# Mutating an antibody Fv against 8-oxo-dGTP diphosphatase

The target is 8-oxo-dGTP diphosphatase from Actinomycetes.

Target sequence: MTQIVVGGAVTRGGRVLAARRLAPVPGWEFPGGKVEPGETDAQALVRELEEELGVVARVTGALPGEWPLPKPGFVLRVLLAELVPGSPEPGARDDHDALRWLTPDQLPAVDWLPQDREAAAVLADHLDPARG

Starting Fv, numbered sequentially along each chain: VH: QVQLQQSGPELEKPGASVKISCKASGYTFTGQNMNWVKQSHGKSLEWIGLIITYIDHASYNQKFRGKATLTVDKSSSTAYMDLLSLTSEDSAVYFCARRSATDPAFLYWGSGTPVTVSS VL: DIELTQSPAIMSASPGEKVTMTCSASSSYSFLHWYQQKSGTSPKRWIYDTSKLESGVPGRFSGSGSGNSYSLTISSVEAEDDATYYCQQKLDSVRTFGSGTKVEIK

Here is the predicted structure of the unmutated complex.
């Protein structure tokens, strides 16, 4: 039995939003959460981004692949998303204490959680014009 | 300038359904989610859920799953709540509410829609 | 579920007295918000993010707290403060309200 967790690579102006979690293990992540029964990955991400950051987002795509999470039977998928016109600004309130808007070149510069680091590398390759 | 205009009082019989509305103005409707709150007997406040207006997707307090259904009509900037299979426990004032642009606390509230279920 | 315990449920005060009410969360840590509601009206955001006063709220109001325990204080009550005050927190997508503290001004 596999539980899908979705993370959001929220883009704006050529930058990607990263959020720092303090618990249970400190580190930077793509914000998101579990897909609930009856939800698509996109619906779950939009719901979780509202819950965690207070924003209204739309999904624009998905990164290829999925990554094991430390909890057995859990995997991460990462979707691309954008804030819709009129959305509130992202706020770090519940699980997160910091937010950063990173250029693709800056993605390696943060201390990602292990699975998010792998996804961030895939994202950086997708955003690099020299690689297509 | 933000206004949330709710539909008027409802009087219904047990077992009926009711649909109440919240017409929003003064902001980009699809850029903000709409919350619904129940207030019984002028005391208890209970969050029912929210509707993500851009994608018409609701997230519910589990207590209200199967009781309430949240929808939107984007073209009229109106949020709706349907209450199903009414009982006397559903008699309450129902508010729509919206957070501010910067903080999650509910800054904007509709005037409330009283629903009375009489036997 | 998150449970918010407000205390006291009802209090009376004379104009000029200091009033303090509390809100305790049973299992979570988050910013806490306060709403004022007068009979027959909609709730009004009063104090948000634990200690920030909404525009137009008199300076005699203050909010404080952290972790599981939060307070709303009125340093010198006035007749217009006669209302019910509700705390509210969000955790795990659930917005939970306290049961309210009714302040009656004599």
């Amino acid at each position: 039995m596999t539980q899908i967790v979705v993370g959001g690579a929220v883009t704006r102006g050529g930058r990607v939003l990263a959020a720092r979690r303090l618990a249970p293990v400190p580190g930077w992540e793509f914000p998101g959460g579990k897909v609930e029964p009856g939800e698509t990955d996109a619906q779950a991400l939009v719901r979780e981004l509202e819950e965690e950051l207070g924003v209204v987002a739309r999904v624009t795509g998905a990164l290829p692949g999925e990554w094991p999470l430390p909890k057995p039977g859990f995997v991460l998928r990462v979707l691309l998303a954008e804030l819709v016109p009129g959305s509130p600004e992202p706020g770090a309130r519940d699980d997160h204490d910091a937010l950063r808007w990173l250029t693709p070149d800056q993605l390696p510069a943060v201390d990602w959680l292990p699975q998010d680091r792998e996804a961030a590398a895939v994202l950086a390759d997708h955003l690099d014009p020299a690689r297509g | 300038q933000v206004q949330l205009q709710q539909s008027g009082p409802e009087l219904e019989k047990p077992g009926a359904s009711v649909k109440i509305s919240c017409k929003a103005s003064g902001y980009t409707f699809t850029g903000q989610n709409m919350n619904w709150v129940k207030q019984s007997h002028g005391k208890s406040l209970e969050w029912i859920g929210l509707i993500i207006t851009y994608i018409d997707h609701a997230s519910y307090n589990q207590k209200f799953r199967g009781k309430a259904t949240l929808t939107v009509d984007k073209s009229s900037s109106t949020a709706y709540m349907d209450l199903l299979s009414l009982t006397s426990e559903d008699s309450a004032v129902y508010f729509c509410a919206r957070r501010s642009a910067t903080d999650p606390a509910f800054l904007y509230w509709g005037s409330g829609t009283p629903v009375t279920v009489s036997s | 579920d998150i449970e918010l315990t407000q205390s006291p449920a009802i209090m009376s005060a004379s104009p000029g007295e200091k009033v303090t009410m509390t809100c305790s969360a049973s299992s979570s840590y988050s910013f806490l918000h306060w709403y004022q509601q007068k009979s027959g009206t909609s709730p009004k955001r009063w104090i948000y993010d634990t200690s920030k006063l909404e525009s137009g709220v008199p300076g005699r109001f203050s909010g404080s707290g952290s972790g599981n325990s939060y307070s709303l204080t009125i340093s010198s009550v006035e007749a217009e403060d006669d209302a019910t005050y509700y705390c509210q927190q969000k955790l795990d997508s659930v917005r939970t309200f306290g049961s309210g503290t009714k302040v009656e001004i004599k």

Every structure and every change in binding described here is a computer prediction, with nothing measured in the lab.

## 1. VH Y54A

VH Y54, in CDR-H2, lies against target R58 and V84. What happens when its ring is cut back to a methyl group?

Computed binding goes down, and the starting design remains the reference, the best design so far, on which the next variant is built. Alanine only grazes target V56 and V84, and VH S59 loses contact with target R47. The ring probably supplies a broad packing surface that alanine is too short to replace.

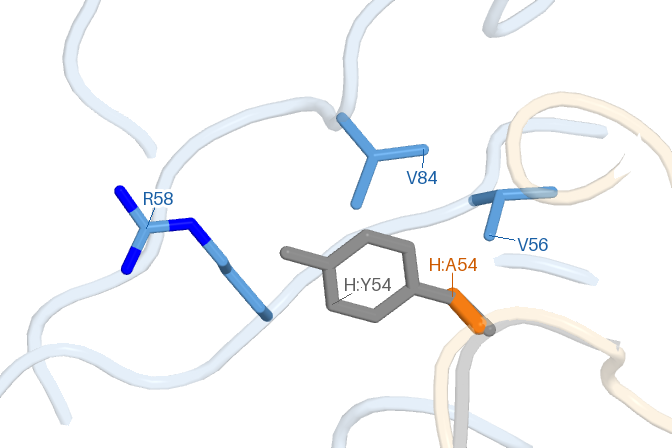
VH Y54A near target V56, R58 and V84, with the old side chain gray, the new one orange and target residues blue. These views use one predicted model apiece and draw its polar contacts as dashes; the discussion ignores those that don't recur across predictions.

## 2. VH G31E/H57R

VH G31, in CDR-H1, brushes target V56 and the loop from V84 to P88. VH H57, in CDR-H2, hydrogen-bonds to target E39 and rests on Q43. How does a variant with charges at both positions fare?

It ranks far below the reference. The Fv cannot be placed on the target with confidence, so its new contacts are unknown. Glutamate may be poorly suited to the uncharged loop, or arginine may not fit where histidine does, but the two effects cannot be separated.

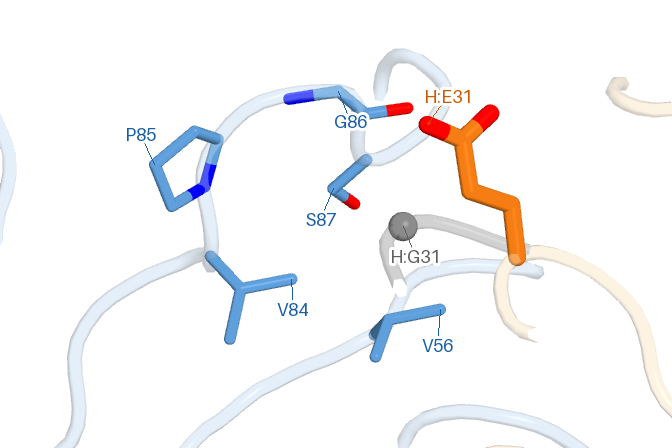
VH G31E with target V56, V84, P85, G86 and S87.

## 3. VH P104T

VH P104, in CDR-H3, sits against target R93. What does threonine, which brings a hydroxyl group, do here?

Computed binding goes down sharply, and no reliable arrangement of the complex emerges. Threonine branches right next to the backbone, which may disturb this part of the CDR, although there are no contacts to confirm it.

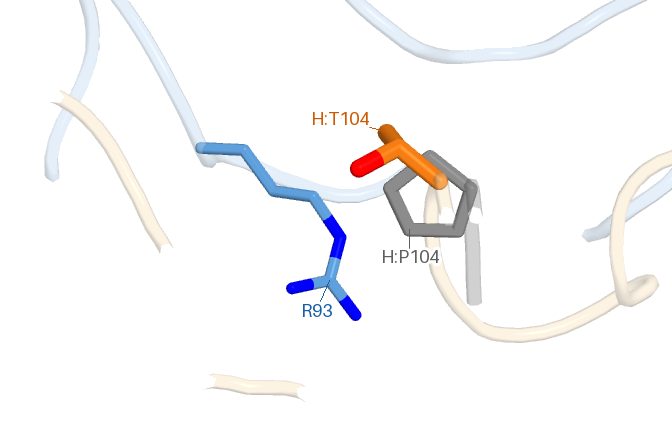
VH P104T laid onto the reference pose, beside target R93.

## 4. VH P104L

Leucine offers a longer, nonpolar replacement for the same proline next to target R93. Where does this variant rank?

It ranks lower than the reference, though the drop is smaller than with threonine. Its placement is again uncertain. A bulky hydrocarbon plausibly makes a poor neighbour for the charged target loop carrying R93 and D94.

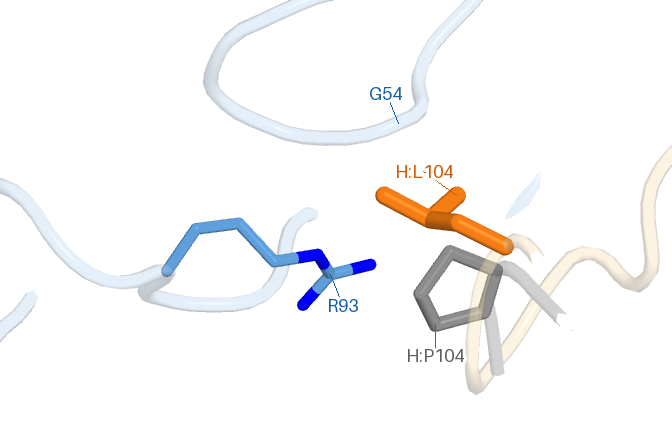
VH P104L with target G54 and R93.

## 5. VH R99L

VH R99, in CDR-H3, hydrogen-bonds to the backbone of target G54 and leans on target P88. What follows from exchanging it for leucine?

The variant scores far below the reference, with no dependable binding geometry. Leucine is shorter, and its side chain cannot donate a hydrogen bond. The mutation also removes a positive charge near target E50, and any of these losses could contribute.

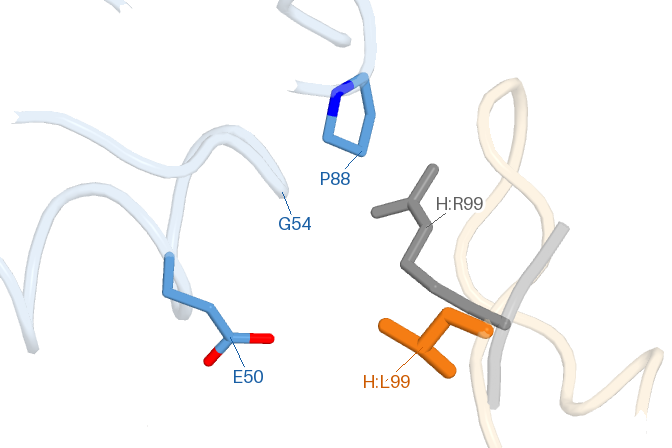
VH R99L laid onto the reference pose, with target E50, G54 and P88.

## 6. VH G31R

This time VH G31, in light contact with target V56 and the V84 to P88 loop, changes alone. How does arginine compare with glycine?

It ranks much worse, and the prediction settles on no trustworthy pose. A long, charged side chain may be hard to accommodate against a patch that offers no opposite charge.

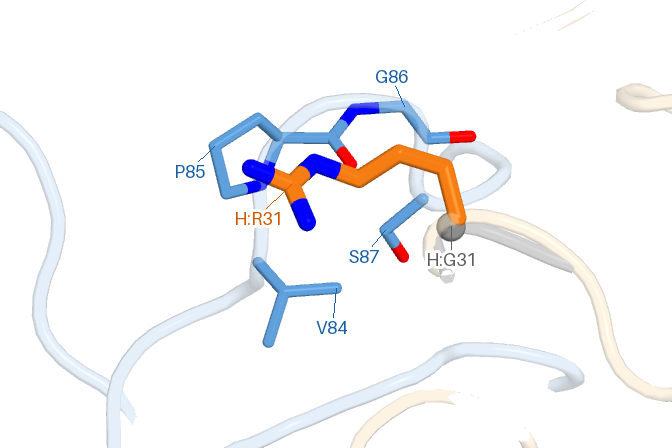
VH G31R laid onto the reference pose, with target V84, P85, G86 and S87.

## 7. VL S93M

VL S93, in CDR-L3, touches target E51 and hydrogen-bonds to it. What is the effect of methionine?

Computed binding goes down. The modelled complex is too uncertain to show new contacts, but methionine lacks serine's hydroxyl, and a small hydrogen-bond donor probably suits the carboxylate better.

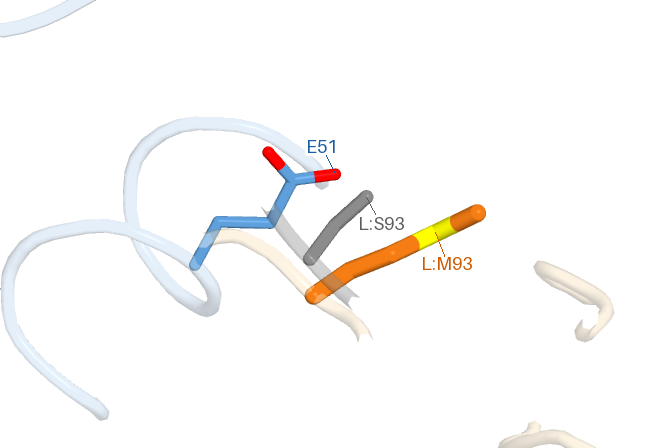
VL S93M beside target E51.

## 8. VH N33S/P104N

VH N33, in CDR-H1, makes only glancing contact with target E50 and V56, while VH P104 rests on target R93. What do serine and asparagine, respectively, do together?

Computed binding goes up by a large margin, and this variant becomes the reference. VH S33 fits against target E50 and hydrogen-bonds to it, and VH N104 hydrogen-bonds to target R93 and D94.

Their neighbours adjust too. VH R99 gains a salt bridge to target E50, while leaving P88 and approaching the like-charged R93. VH T28 now meets target G86, but VH Q32 loses its hydrogen bond there, and VH D103 loses its salt bridge to target R93. Better polar pairing around target E50 and D94 may outweigh the losses, though neither mutation can be credited alone.

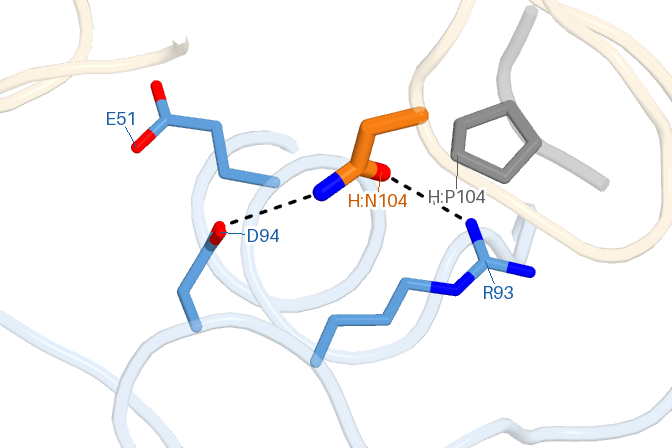
VH P104N with target E51, R93 and D94.

## 9. VH S33E

The newly introduced VH S33 hydrogen-bonds to target E50 and packs against it. What if it becomes glutamate?

The variant ranks far lower than the reference. VH E33 still touches target E50 and makes a backbone hydrogen bond to it, but their negative charges now lie close together. VL K90 also loses its salt bridge to target D94. Repulsion between the carboxylates is the likeliest cause.

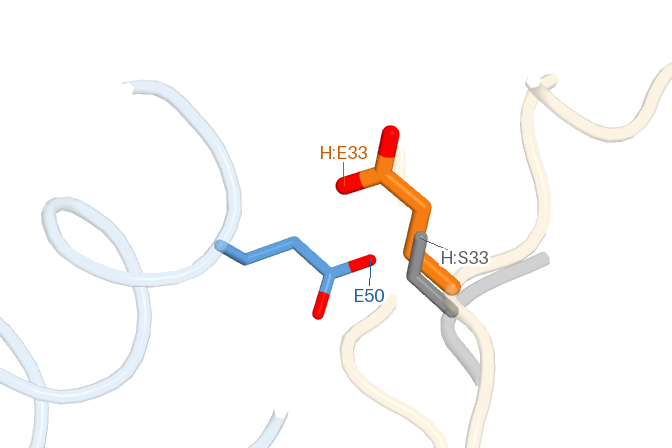
VH S33E beside target E50.

## 10. VH I52H/R99T

VH I52, in CDR-H2, packs against target V46 and E50. VH R99 forms a salt bridge with target E50, rests on G54, hydrogen-bonds to its backbone and lies near R93. How do histidine and threonine fare in their places?

The pair scores far below the reference and yields no convincing pose. Threonine cannot keep the salt bridge, and histidine puts a polar ring where a hydrocarbon meets target V46. The result agrees with VH R99L, although either mutation could be responsible here.

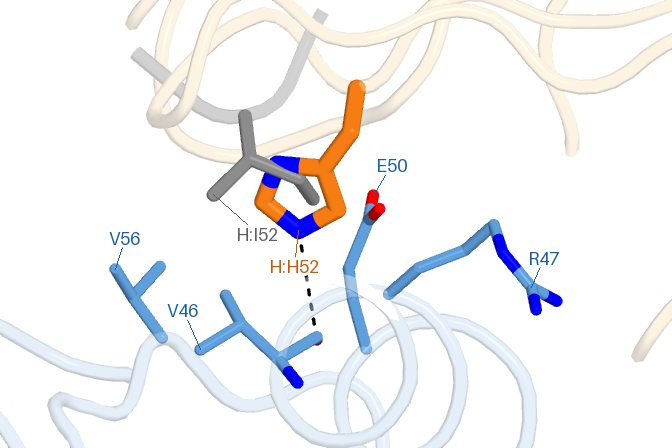
VH I52H with target V46, R47, E50 and V56.

## 11. VH N104S

VH N104 hydrogen-bonds to target R93 and D94. What happens with the shorter serine?

Computed binding is about unchanged, and the reference keeps asparagine. Serine makes no lasting contact with the target, while VH T102 gains a backbone hydrogen bond to target R93. Either the asparagine's bonds add little or the new bond compensates for them.

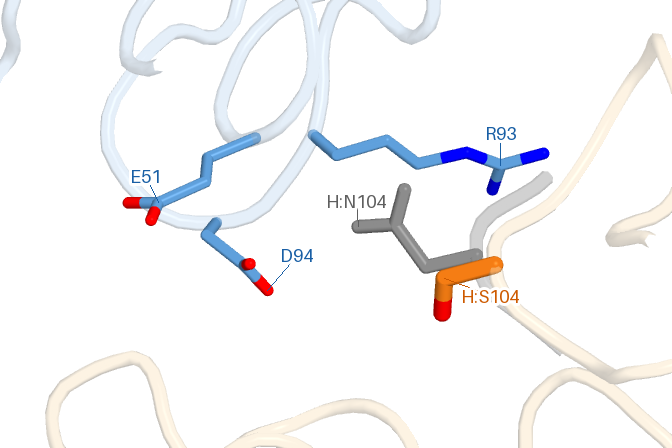
VH N104S with target E51, R93 and D94.

## 12. VL K90R

VL K90, in CDR-L3, lies against target E51 and forms a salt bridge with D94. Does it matter if arginine carries the positive charge instead?

The variant scores above the reference and replaces it. VL R90 keeps the packing and forms salt bridges with target E51, D94 and D95. Nearby, VL R95 gains a salt bridge to target E51, and VH T102 gains a backbone hydrogen bond to target R93. Arginine's broad guanidinium group probably spans this acidic cluster better than lysine's compact amino group.

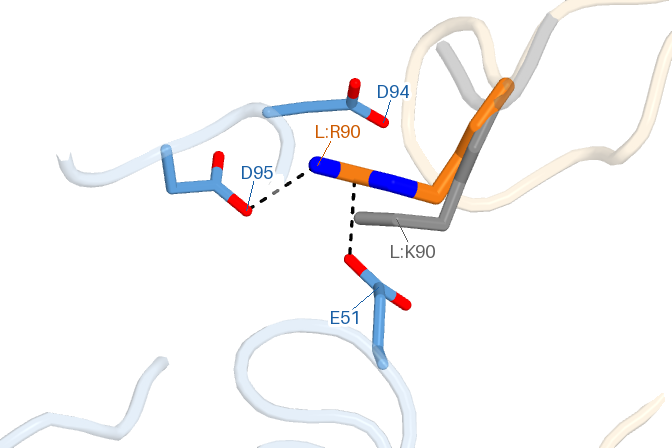
VL K90R with target E51, D94 and D95.

## 13. VH G31L

VH G31 still skims target V56 and the V84 to P88 loop. How does a large nonpolar side chain do there?

It ranks about level with the reference, so glycine stays. Leucine packs against target V56 and G86. VH Y54 also reaches target V56, VH S59 hydrogen-bonds to target E36, and VL F31 meets target D94. However, VH T28, Q32 and S33 lose their packing on target G86, P88 and E50, respectively. Gains and losses appear to cancel, and bulk alone seems unlikely to explain the earlier results at this position.

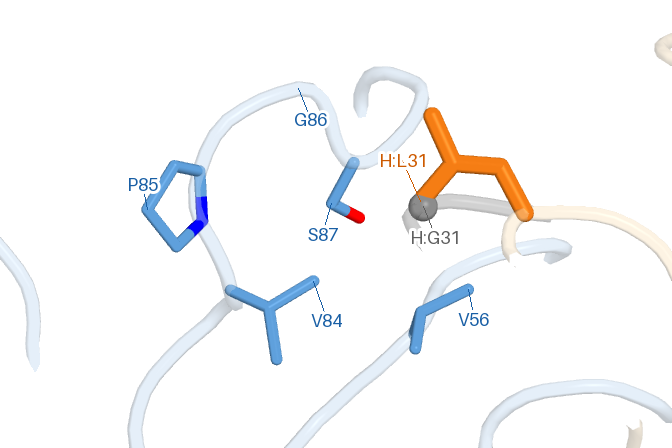
VH G31L with target V56, V84, P85, G86 and S87.

## 14. VH T30I/D103S

VH T30, in CDR-H1, only grazes target V56 and V84, and VH D103, in CDR-H3, has similarly faint contact with target R93. What comes of changing both?

Computed binding goes down steeply, and the Fv shifts on the target. VH I30 finds no stable contact, and VH S103 remains at the edge of target R93. VH T28, Q32 and S33 lose their packing, while VH S33 gains a backbone hydrogen bond to target E50 and VH Y54 and S59 reach target V56 and E36, respectively.

VH G31L makes similar exchanges without a penalty, so the contacts do not explain the drop. One or both original residues may help shape their loops.

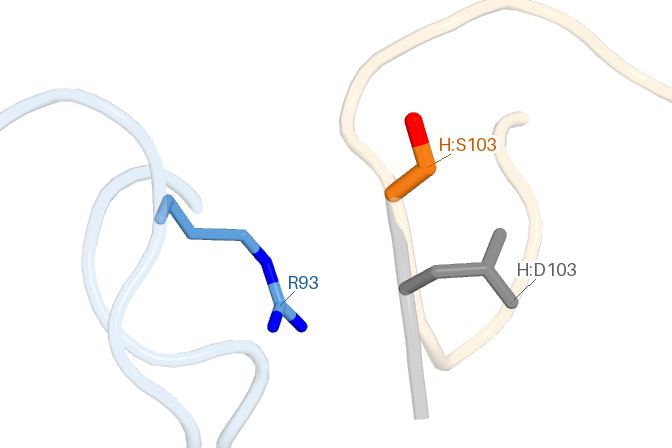
VH D103S beside target R93.

## 15. VH G31Q

Glutamine is near leucine in size but has a polar tip. How does it fare in place of VH G31, at the fringe of target V56 and the V84 to P88 loop?

The variant ranks worse than the reference and is set aside. Glutamine lies against target V56 and hydrogen-bonds to the backbone of G86. VH Y54 reaches target V56 and VH S33 gains a backbone hydrogen bond to target E50, but VH T28, Q32 and S33 again lose their packing. A polar amide beside valine may repay that loss less well than leucine does.

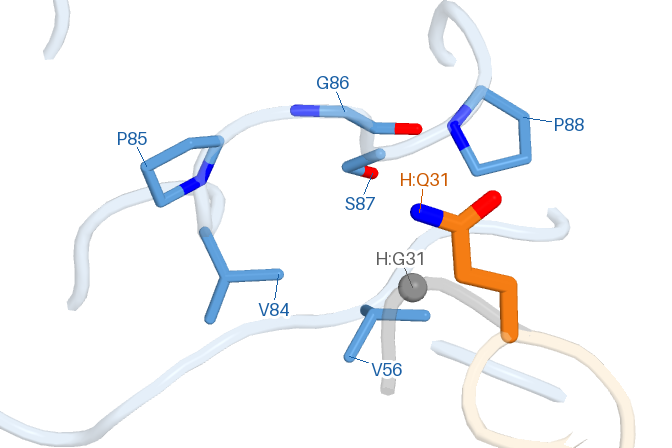
VH G31Q with target V56, V84, P85, G86, S87 and P88.

## The final design and what the target favors

The best design carries VH N33S/P104N and VL K90R. It ranks far higher than the starting Fv, and its interface is predicted with confidence.

Final sequence: VH: QVQLQQSGPELEKPGASVKISCKASGYTFTGQSMNWVKQSHGKSLEWIGLIITYIDHASYNQKFRGKATLTVDKSSSTAYMDLLSLTSEDSAVYFCARRSATDNAFLYWGSGTPVTVSS VL: DIELTQSPAIMSASPGEKVTMTCSASSSYSFLHWYQQKSGTSPKRWIYDTSKLESGVPGRFSGSGSGNSYSLTISSVEAEDDATYYCQQRLDSVRTFGSGTKVEIK

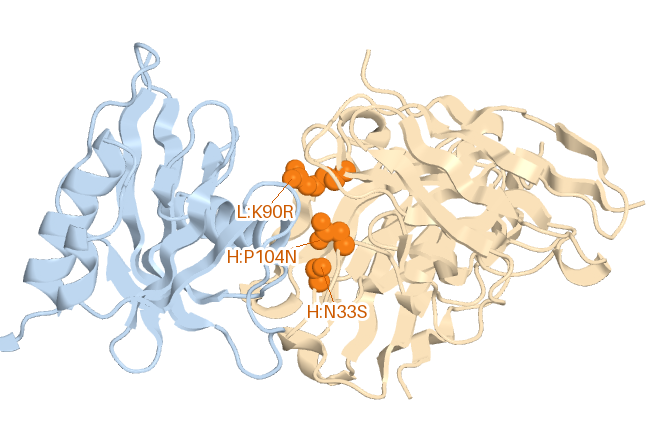
The whole final complex, with the target pale blue, the Fv pale orange and the side chains that differ from the start as orange spheres.

The predictions favor positive charges and hydrogen-bond donors facing target E50, E51, D94 and D95. Arginines at VH 99 and VL 90 supply salt bridges, joined by the untested VL R95, and serines at VH 33 and VL 93 supply small hydroxyl groups. At VH 104, beside target R93, a small polar residue fits, with asparagine and serine about equal alongside VH S33.

Packing carries the rest of the modelled interface. Tyrosine is favored over alanine at VH 54, against target R58 and V84. VH I52, I55 and H57 cover the target's stretch from E39 to E50, and VH T28 and Q32 meet target G86 and P88, though none of these is tested alone. VH 31 accepts glycine or leucine.

The predictions disfavor an acid at VH 33, loss of the arginine at VH 99, methionine at VL 93, threonine or leucine at VH 104, and long polar or charged side chains at VH 31. They also argue for care in changing VH T30 and D103 together, despite how little either touches the target.